How does a small helical protein grip a surface where greasy side chains lie among serines, charged groups and exposed backbone? It must cover the nonpolar parts without stranding polar groups that give up their water. Here that surface belongs to a STAS/SEC14 domain-containing protein, and the binder is a 68-residue minibinder.

Target sequence: MTTWSVDVTDGVMVWRFPDGMNQEEFGQSAYERFTELLDEHDVHGMVTEVEITDAFSAETFEVWERSGREAAAAGVERWAVVAEGIKSLSLKSQVSVADLDIYTTEEFDEAMAWVDG

Starting binder: KEFTEEESRKWLRLTRRLLEKYRKNPTEKLRKKVKYYIIHYEFLKGRFAPEVAEELKEVYEKLKEALQ

Predicted complex (target, then binder):
Amino acid sequence: MTTWSVDVTDGVMVWRFPDGMNQEEFGQSAYERFTELLDEHDVHGMVTEVEITDAFSAETFEVWERSGREAAAAGVERWAVVAEGIKSLSLKSQVSVADLDIYTTEEFDEAMAWVDG
Amino acid sequence: KEFTEEESRKWLRLTRRLLEKYRKNPTEKLRKKVKYYIIHYEFLKGRFAPEVAEELKEVYEKLKEALQ
């Protein structure tokens, strides 16, 4: 069964959402883990890699909008989104808030470098 | 949040490139990509920069026609 993964290392939370996973897990269950990790760690940067090829649901867009506000409130300064084509722009639009810098790229290594830089 | 003009033009470039690729070689993989482009556009179309919004509307009309 394909599902997301997350890890926090040196204050950077890294998410991976593989293609073929259940889209409810892309939204609701990932959100629950997200808030737990923000409480447990001093997260200053995030990298999120999305390989999902299906369209995002309206619920997914809403959960990500809320996630942007929560990340900023928890002290996250930089959030890099790794996704193909317009998906990275779509996600940036949802997570963007005044105190959070968002970077979009198709390359994971560029995202990690930007968050660390 | 609303897209800047630069972001809106990037979205337009990506969509035009997809339309060209799909017309040239309408594979099932590209067909799925066209479908998700349309869905995301419809959800977010109110957020595009005003000058780019009309060009986006026109290219998405063509993208929908190509899907048929």

All structures and outcomes below are computed rather than measured, and may be mistaken. Each trial edits the incumbent, the best binder so far, and is compared with it.

Trial 1 changes E to I at position 7, Y to A at position 37 and I to V at position 39. Binder E7, in helix 1, touches target L89 and forms a salt bridge with K92; in helix 2, Y37 meets target I86 and I39 meets A55. Should the binder carry these edits, its affinity is predicted to fall. The smaller helix 2 residues keep their partners, but I7 only grazes the target. The lost salt bridge may contribute, though no edit is isolated.

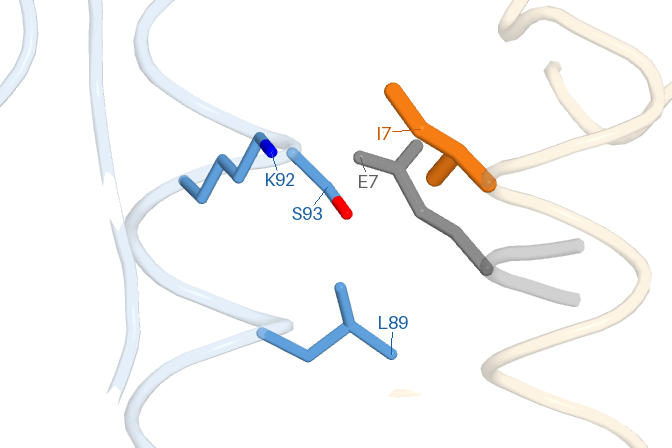
E to I at position 7 beside target L89, K92 and S93, with the old side chain gray, the new one orange and target residues blue. Dashes in these pictures mark polar contacts in a single prediction; a bond that most other predictions lack is treated as absent in the text.

Trial 2 changes K to S at position 1, where the binder's backbone hydrogen-bonds to target S93. For this variant, the modelled interface binds better. S1 adds a backbone-to-backbone hydrogen bond with S93, perhaps because a small residue lets the terminus settle closer. It becomes the incumbent.

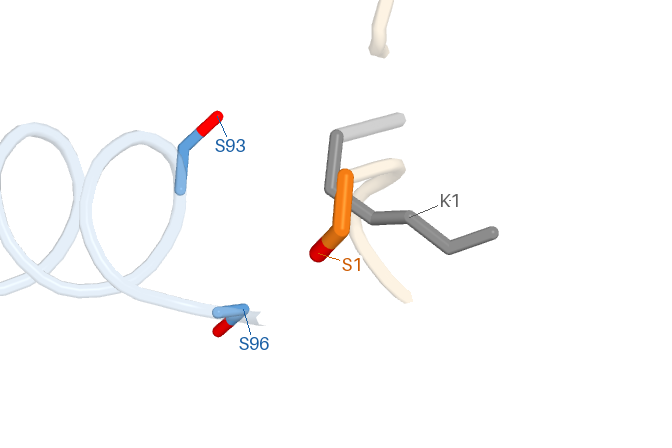
K to S at position 1, with target S93 and S96.

Trial 3 changes Y to A at position 37 alone, removing the ring that rests on target I86. After this edit, predicted affinity is much lower. No reliable bound arrangement emerges. A methyl group may cover I86 too poorly, although trial 1 retained that contact with the same alanine.

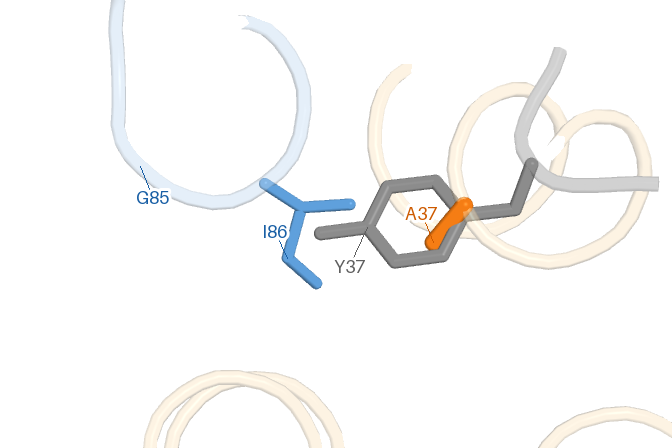
Y to A at position 37, with target G85 and I86.

Trial 4 changes H to L at position 40. This helix 2 histidine touches target A55, F56, F61, I86 and K87, and hydrogen-bonds to S90 and the F56 backbone. Predicted affinity drops sharply, and the complex cannot be modelled with confidence. Leucine's side chain can make neither hydrogen bond, so it probably leaves those polar partners unsatisfied.

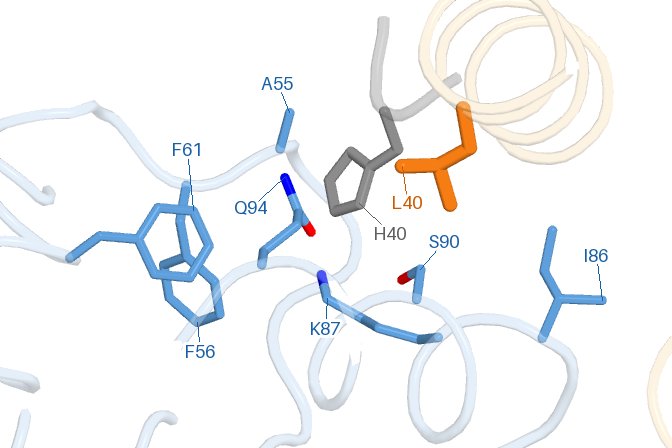
H to L at position 40, among target F56, F61, I86 and S90.

Trial 5 changes Y to M at position 36, which lies against target A55, I86 and K87. Introduced into the binder, this edit improves the computed affinity. M36 keeps the same partners, while binder S1 loses its hydrogen bonds in this model. The contacts do not explain the gain, though a flexible chain may fit more easily than a ring. M36 is carried forward.

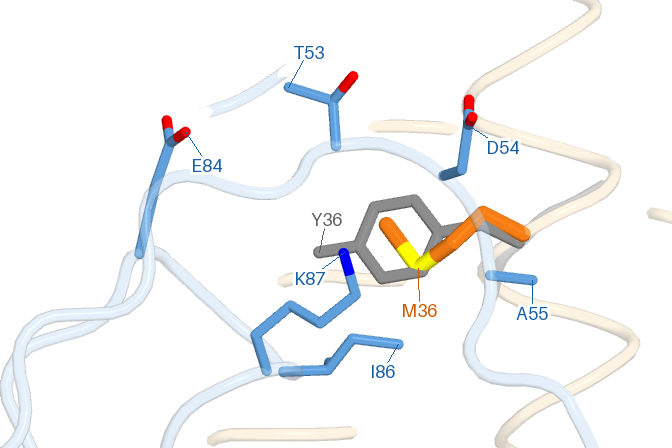
Y to M at position 36, near target A55, I86 and K87.

Trial 6 changes E to D at position 7, L to F at position 44 and K to R at position 64. Binder E7 meets target L89 and K92, L44 touches only S90, and K64, in helix 3, has no lasting contact. With these edits, affinity is expected to rise. D7 preserves the salt bridge, R64 stays uninvolved, and F44 reaches target F61, S90, S93 and Q94. The ring's wider coverage is a plausible cause, but cannot be separated from the other edits. All three join the incumbent.

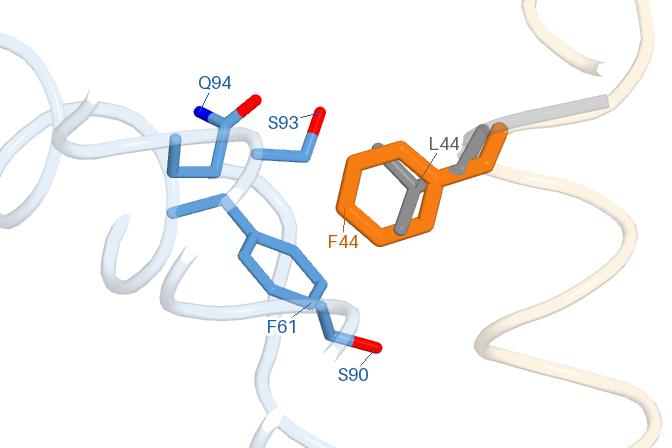
L to F at position 44, with target F61, S90, S93 and Q94.

Trial 7 changes Y to M at position 37, the tyrosine lying on target I86. The variant is predicted to bind about as well as the incumbent. M37 still covers I86, suggesting that neither ring nor hydroxyl is essential. Without a gain, Y37 stays.

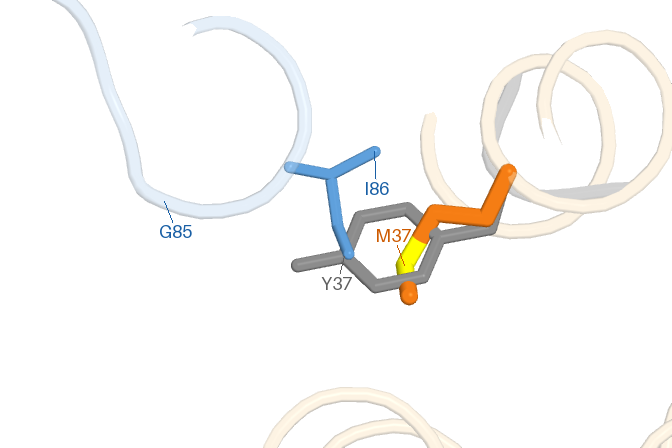
Y to M at position 37, with target G85 and I86.

Trial 8 changes F to K at position 3, Y to F at position 37 and H to D at position 40. Binder F3, in the opening loop, covers target L89 and S93; Y37 covers I86, and H40 bonds to F56 and S90. Afterward, computed affinity is far lower. K3 trades packing for hydrogen bonds, and F37 keeps I86. D40 gains a salt bridge with target K87 but loses both hydrogen bonds and most of the histidine's packing. The new polar contacts seemingly cannot repay these losses.

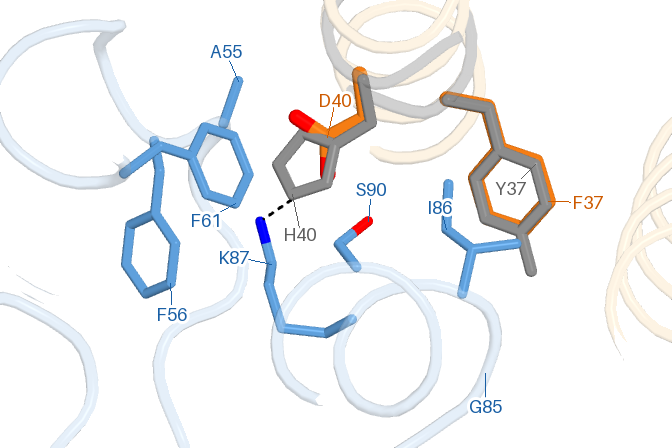
H to D at position 40 and Y to F at position 37, near target F56, I86, K87 and S90.

Trial 9 changes F to L at position 3, replacing the ring over target L89 and S93. Predicted affinity stays about level. L3 touches only S93, while binder S1 gains a backbone bond to S93 and W11 reaches target S90, possibly compensating. F3 is retained.

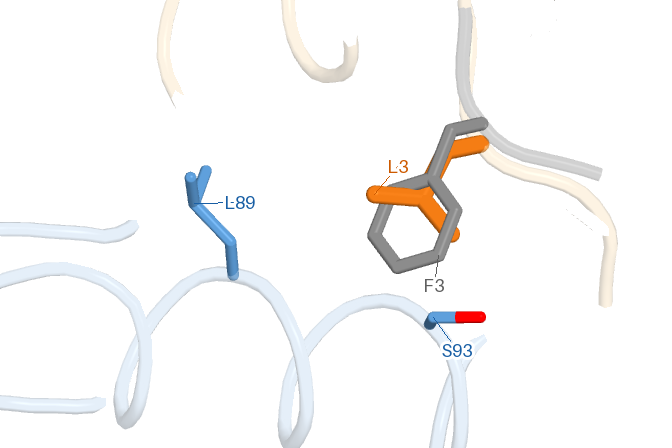
F to L at position 3, with target L89 and S93.

Trial 10 changes Y to V at position 37, again opposite target I86. This edit roughly conserves the modelled affinity. V37 holds I86, although binder M36 and H40 lose touch with it. A modest hydrophobic side chain appears sufficient, and the incumbent is unchanged.

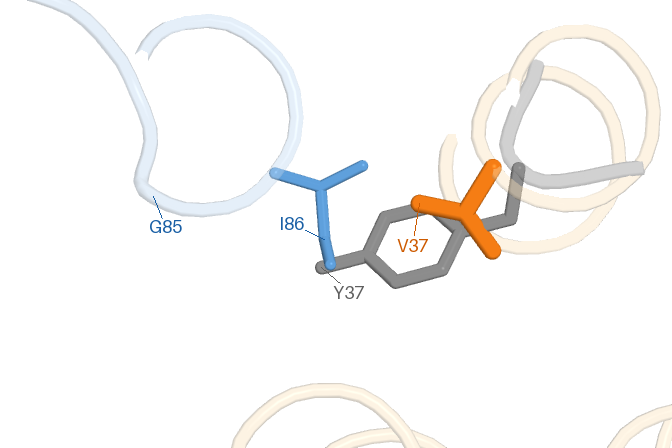
Y to V at position 37, with target G85 and I86.

Trial 11 changes W to F at position 11, I to D at position 39 and F to V at position 44. Binder W11 rests on target I86 and L89, I39 on A55, and F44 on F61, S90, S93 and Q94. Should the binder carry all three, its predicted affinity falls steeply. F11 and D39 keep their partners, but V44 reaches only S90. Reduced coverage and a charge against nonpolar A55 could both be costly.

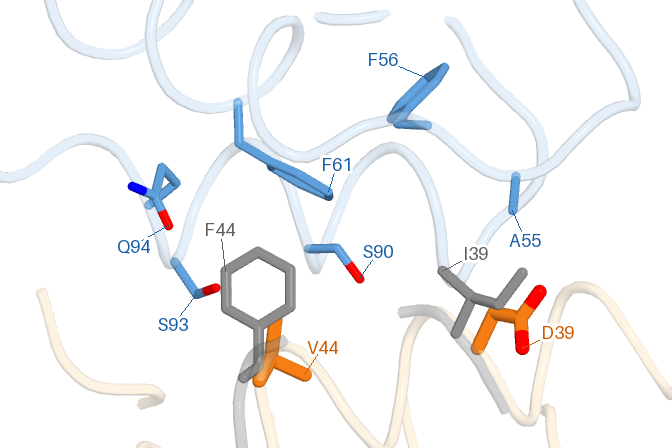
F to V at position 44 and I to D at position 39, near target A55, F61 and S90.

Trial 12 changes D to N at position 7, K to M at position 10 and F to L at position 44. Binder D7 and K10 touch target L89, D7 also pairs with K92, and F44 spans F61 and its polar neighbours. For this variant, the modelled interface binds much worse. N7 and M10 keep L89, but the salt bridge disappears and L44 touches only S90. Either loss could be responsible.

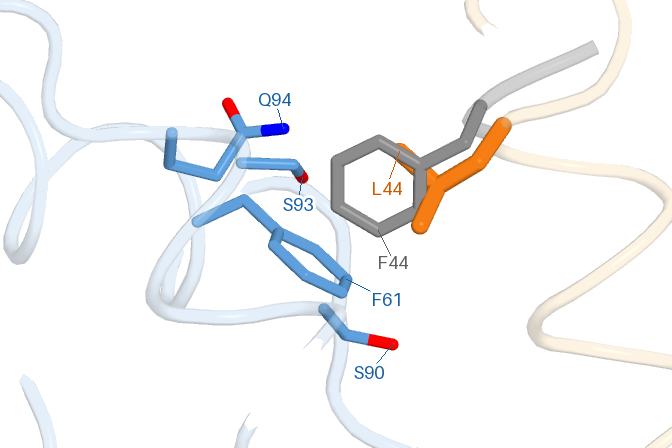
F to L at position 44, with target F61, S90, S93 and Q94.

Trial 13 changes F to M at position 3, H to N at position 40 and F to A at position 44. Binder F3 covers target L89 and S93, while H40 and F44 share F61 and S90. After these edits, expected affinity is far lower. M3 loses L89, and A44 makes no stable contact. N40 still bonds to S90 but packs only against I86, suggesting that an amide replaces just part of what histidine supplies.

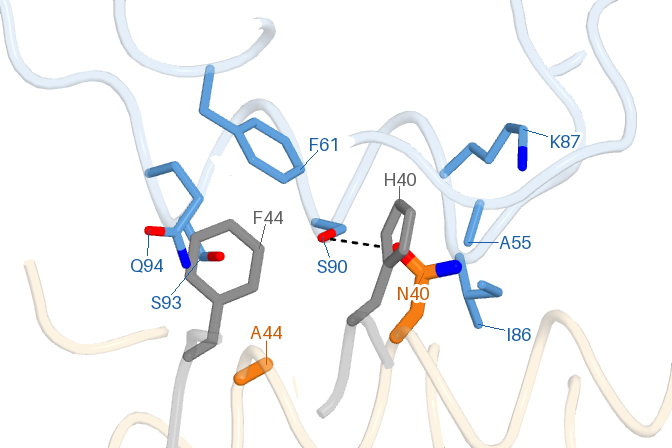
H to N at position 40 and F to A at position 44, near target F61, I86 and S90.

Trial 14 changes L to S at position 14, F to W at position 43 and R to H at position 47. Binder L14 covers target G85 and I86, F43 covers A58 and F61, and R47, in a loop, hydrogen-bonds to Q94. Predicted affinity goes down. W43 keeps its partners and bonds to Q94, but S14 scarcely reaches the target and H47 disengages. Those losses may outweigh the new bond.

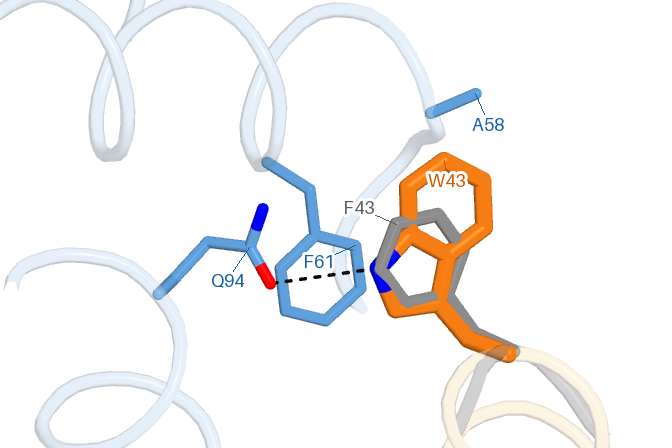
F to W at position 43, with target A58, F61 and Q94.

Trial 15 changes F to L at position 3, M to I at position 36 and F to L at position 43. Binder F3 meets target L89 and S93, M36 meets A55, I86 and K87, and F43 meets A58 and F61. Together, the edits severely compromise the computed affinity. L3 keeps only S93, I36 only A55 and L43 only F61, while binder H40 loses F61 and its S90 bond. Since L3 alone was tolerated, the helix 2 edits are the likelier culprits.

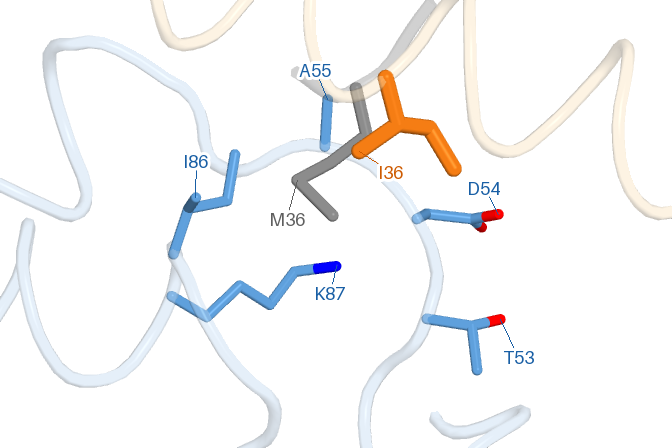
M to I at position 36, near target A55, I86 and K87.

Trial 16 changes F to Y at position 43, against target A58 and F61. With this edit, affinity is predicted to hold roughly steady. Y43 keeps both contacts, and its hydroxyl apparently adds little. F43 stays.

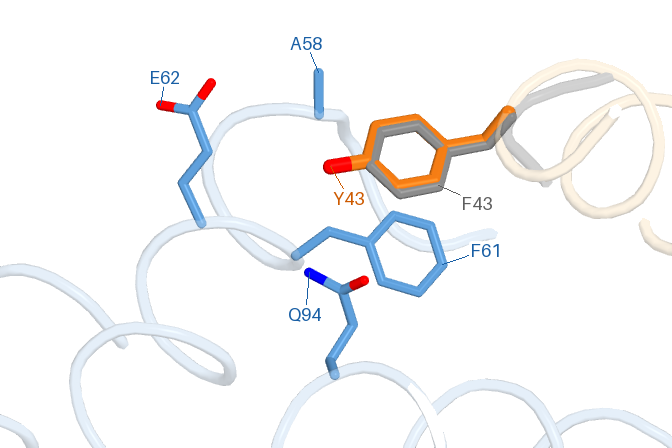
F to Y at position 43, with target A58, F61, E62 and Q94.

Trial 17 changes Y to W at position 37, R to Q at position 47 and Y to R at position 60. Binder Y37 touches target I86, R47 bonds to Q94, and Y60, in helix 3, makes no persistent contact. The variant is predicted to bind far worse. W37 keeps I86, but binder H40 loses it, and neither Q47 nor R60 engages the target. Crowding by tryptophan, the missing Q94 bond or a disturbed binder fold could each contribute.

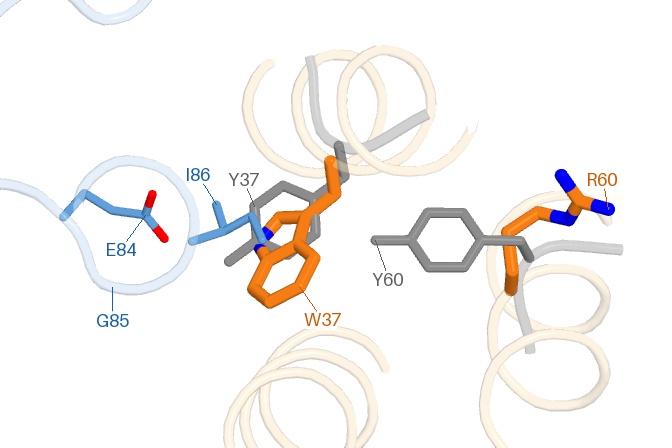
Y to W at position 37 and Y to R at position 60, with target E84, G85 and I86.

The best design is therefore that of trial 6, carrying S1, D7, M36, F44 and R64. Its interface is modelled with confidence, and it is predicted to bind far better than the starting design.

Final binder: SEFTEEDSRKWLRLTRRLLEKYRKNPTEKLRKKVKMYIIHYEFFKGRFAPEVAEELKEVYEKLREALQ

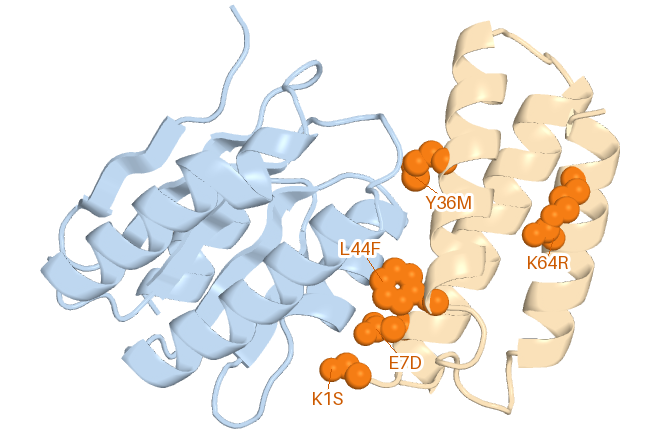
The final complex, with the target pale blue, the binder pale orange and side chains that differ from the start as orange spheres.

For this target, the predictions favor a hydrophobic face built around binder H40, which combines broad packing with hydrogen bonds to target S90 and the F56 backbone. Around it they favor flexible methionine at position 36, phenylalanine or tyrosine at 43, and phenylalanine at 44, the last two positions covering target F61. Position 37 accepts tyrosine, methionine or valine against target I86, and position 3 accepts phenylalanine or leucine. Serine suits position 1.

On the less direct evidence of combined edits, the predictions also favor keeping binder W11 and L14 over target I86, an acid at position 7 for target K92, and arginine at 47 for target Q94. They argue against replacing H40, cutting position 37 to alanine, shrinking the ring at 44, or giving up nonpolar packing for new charges.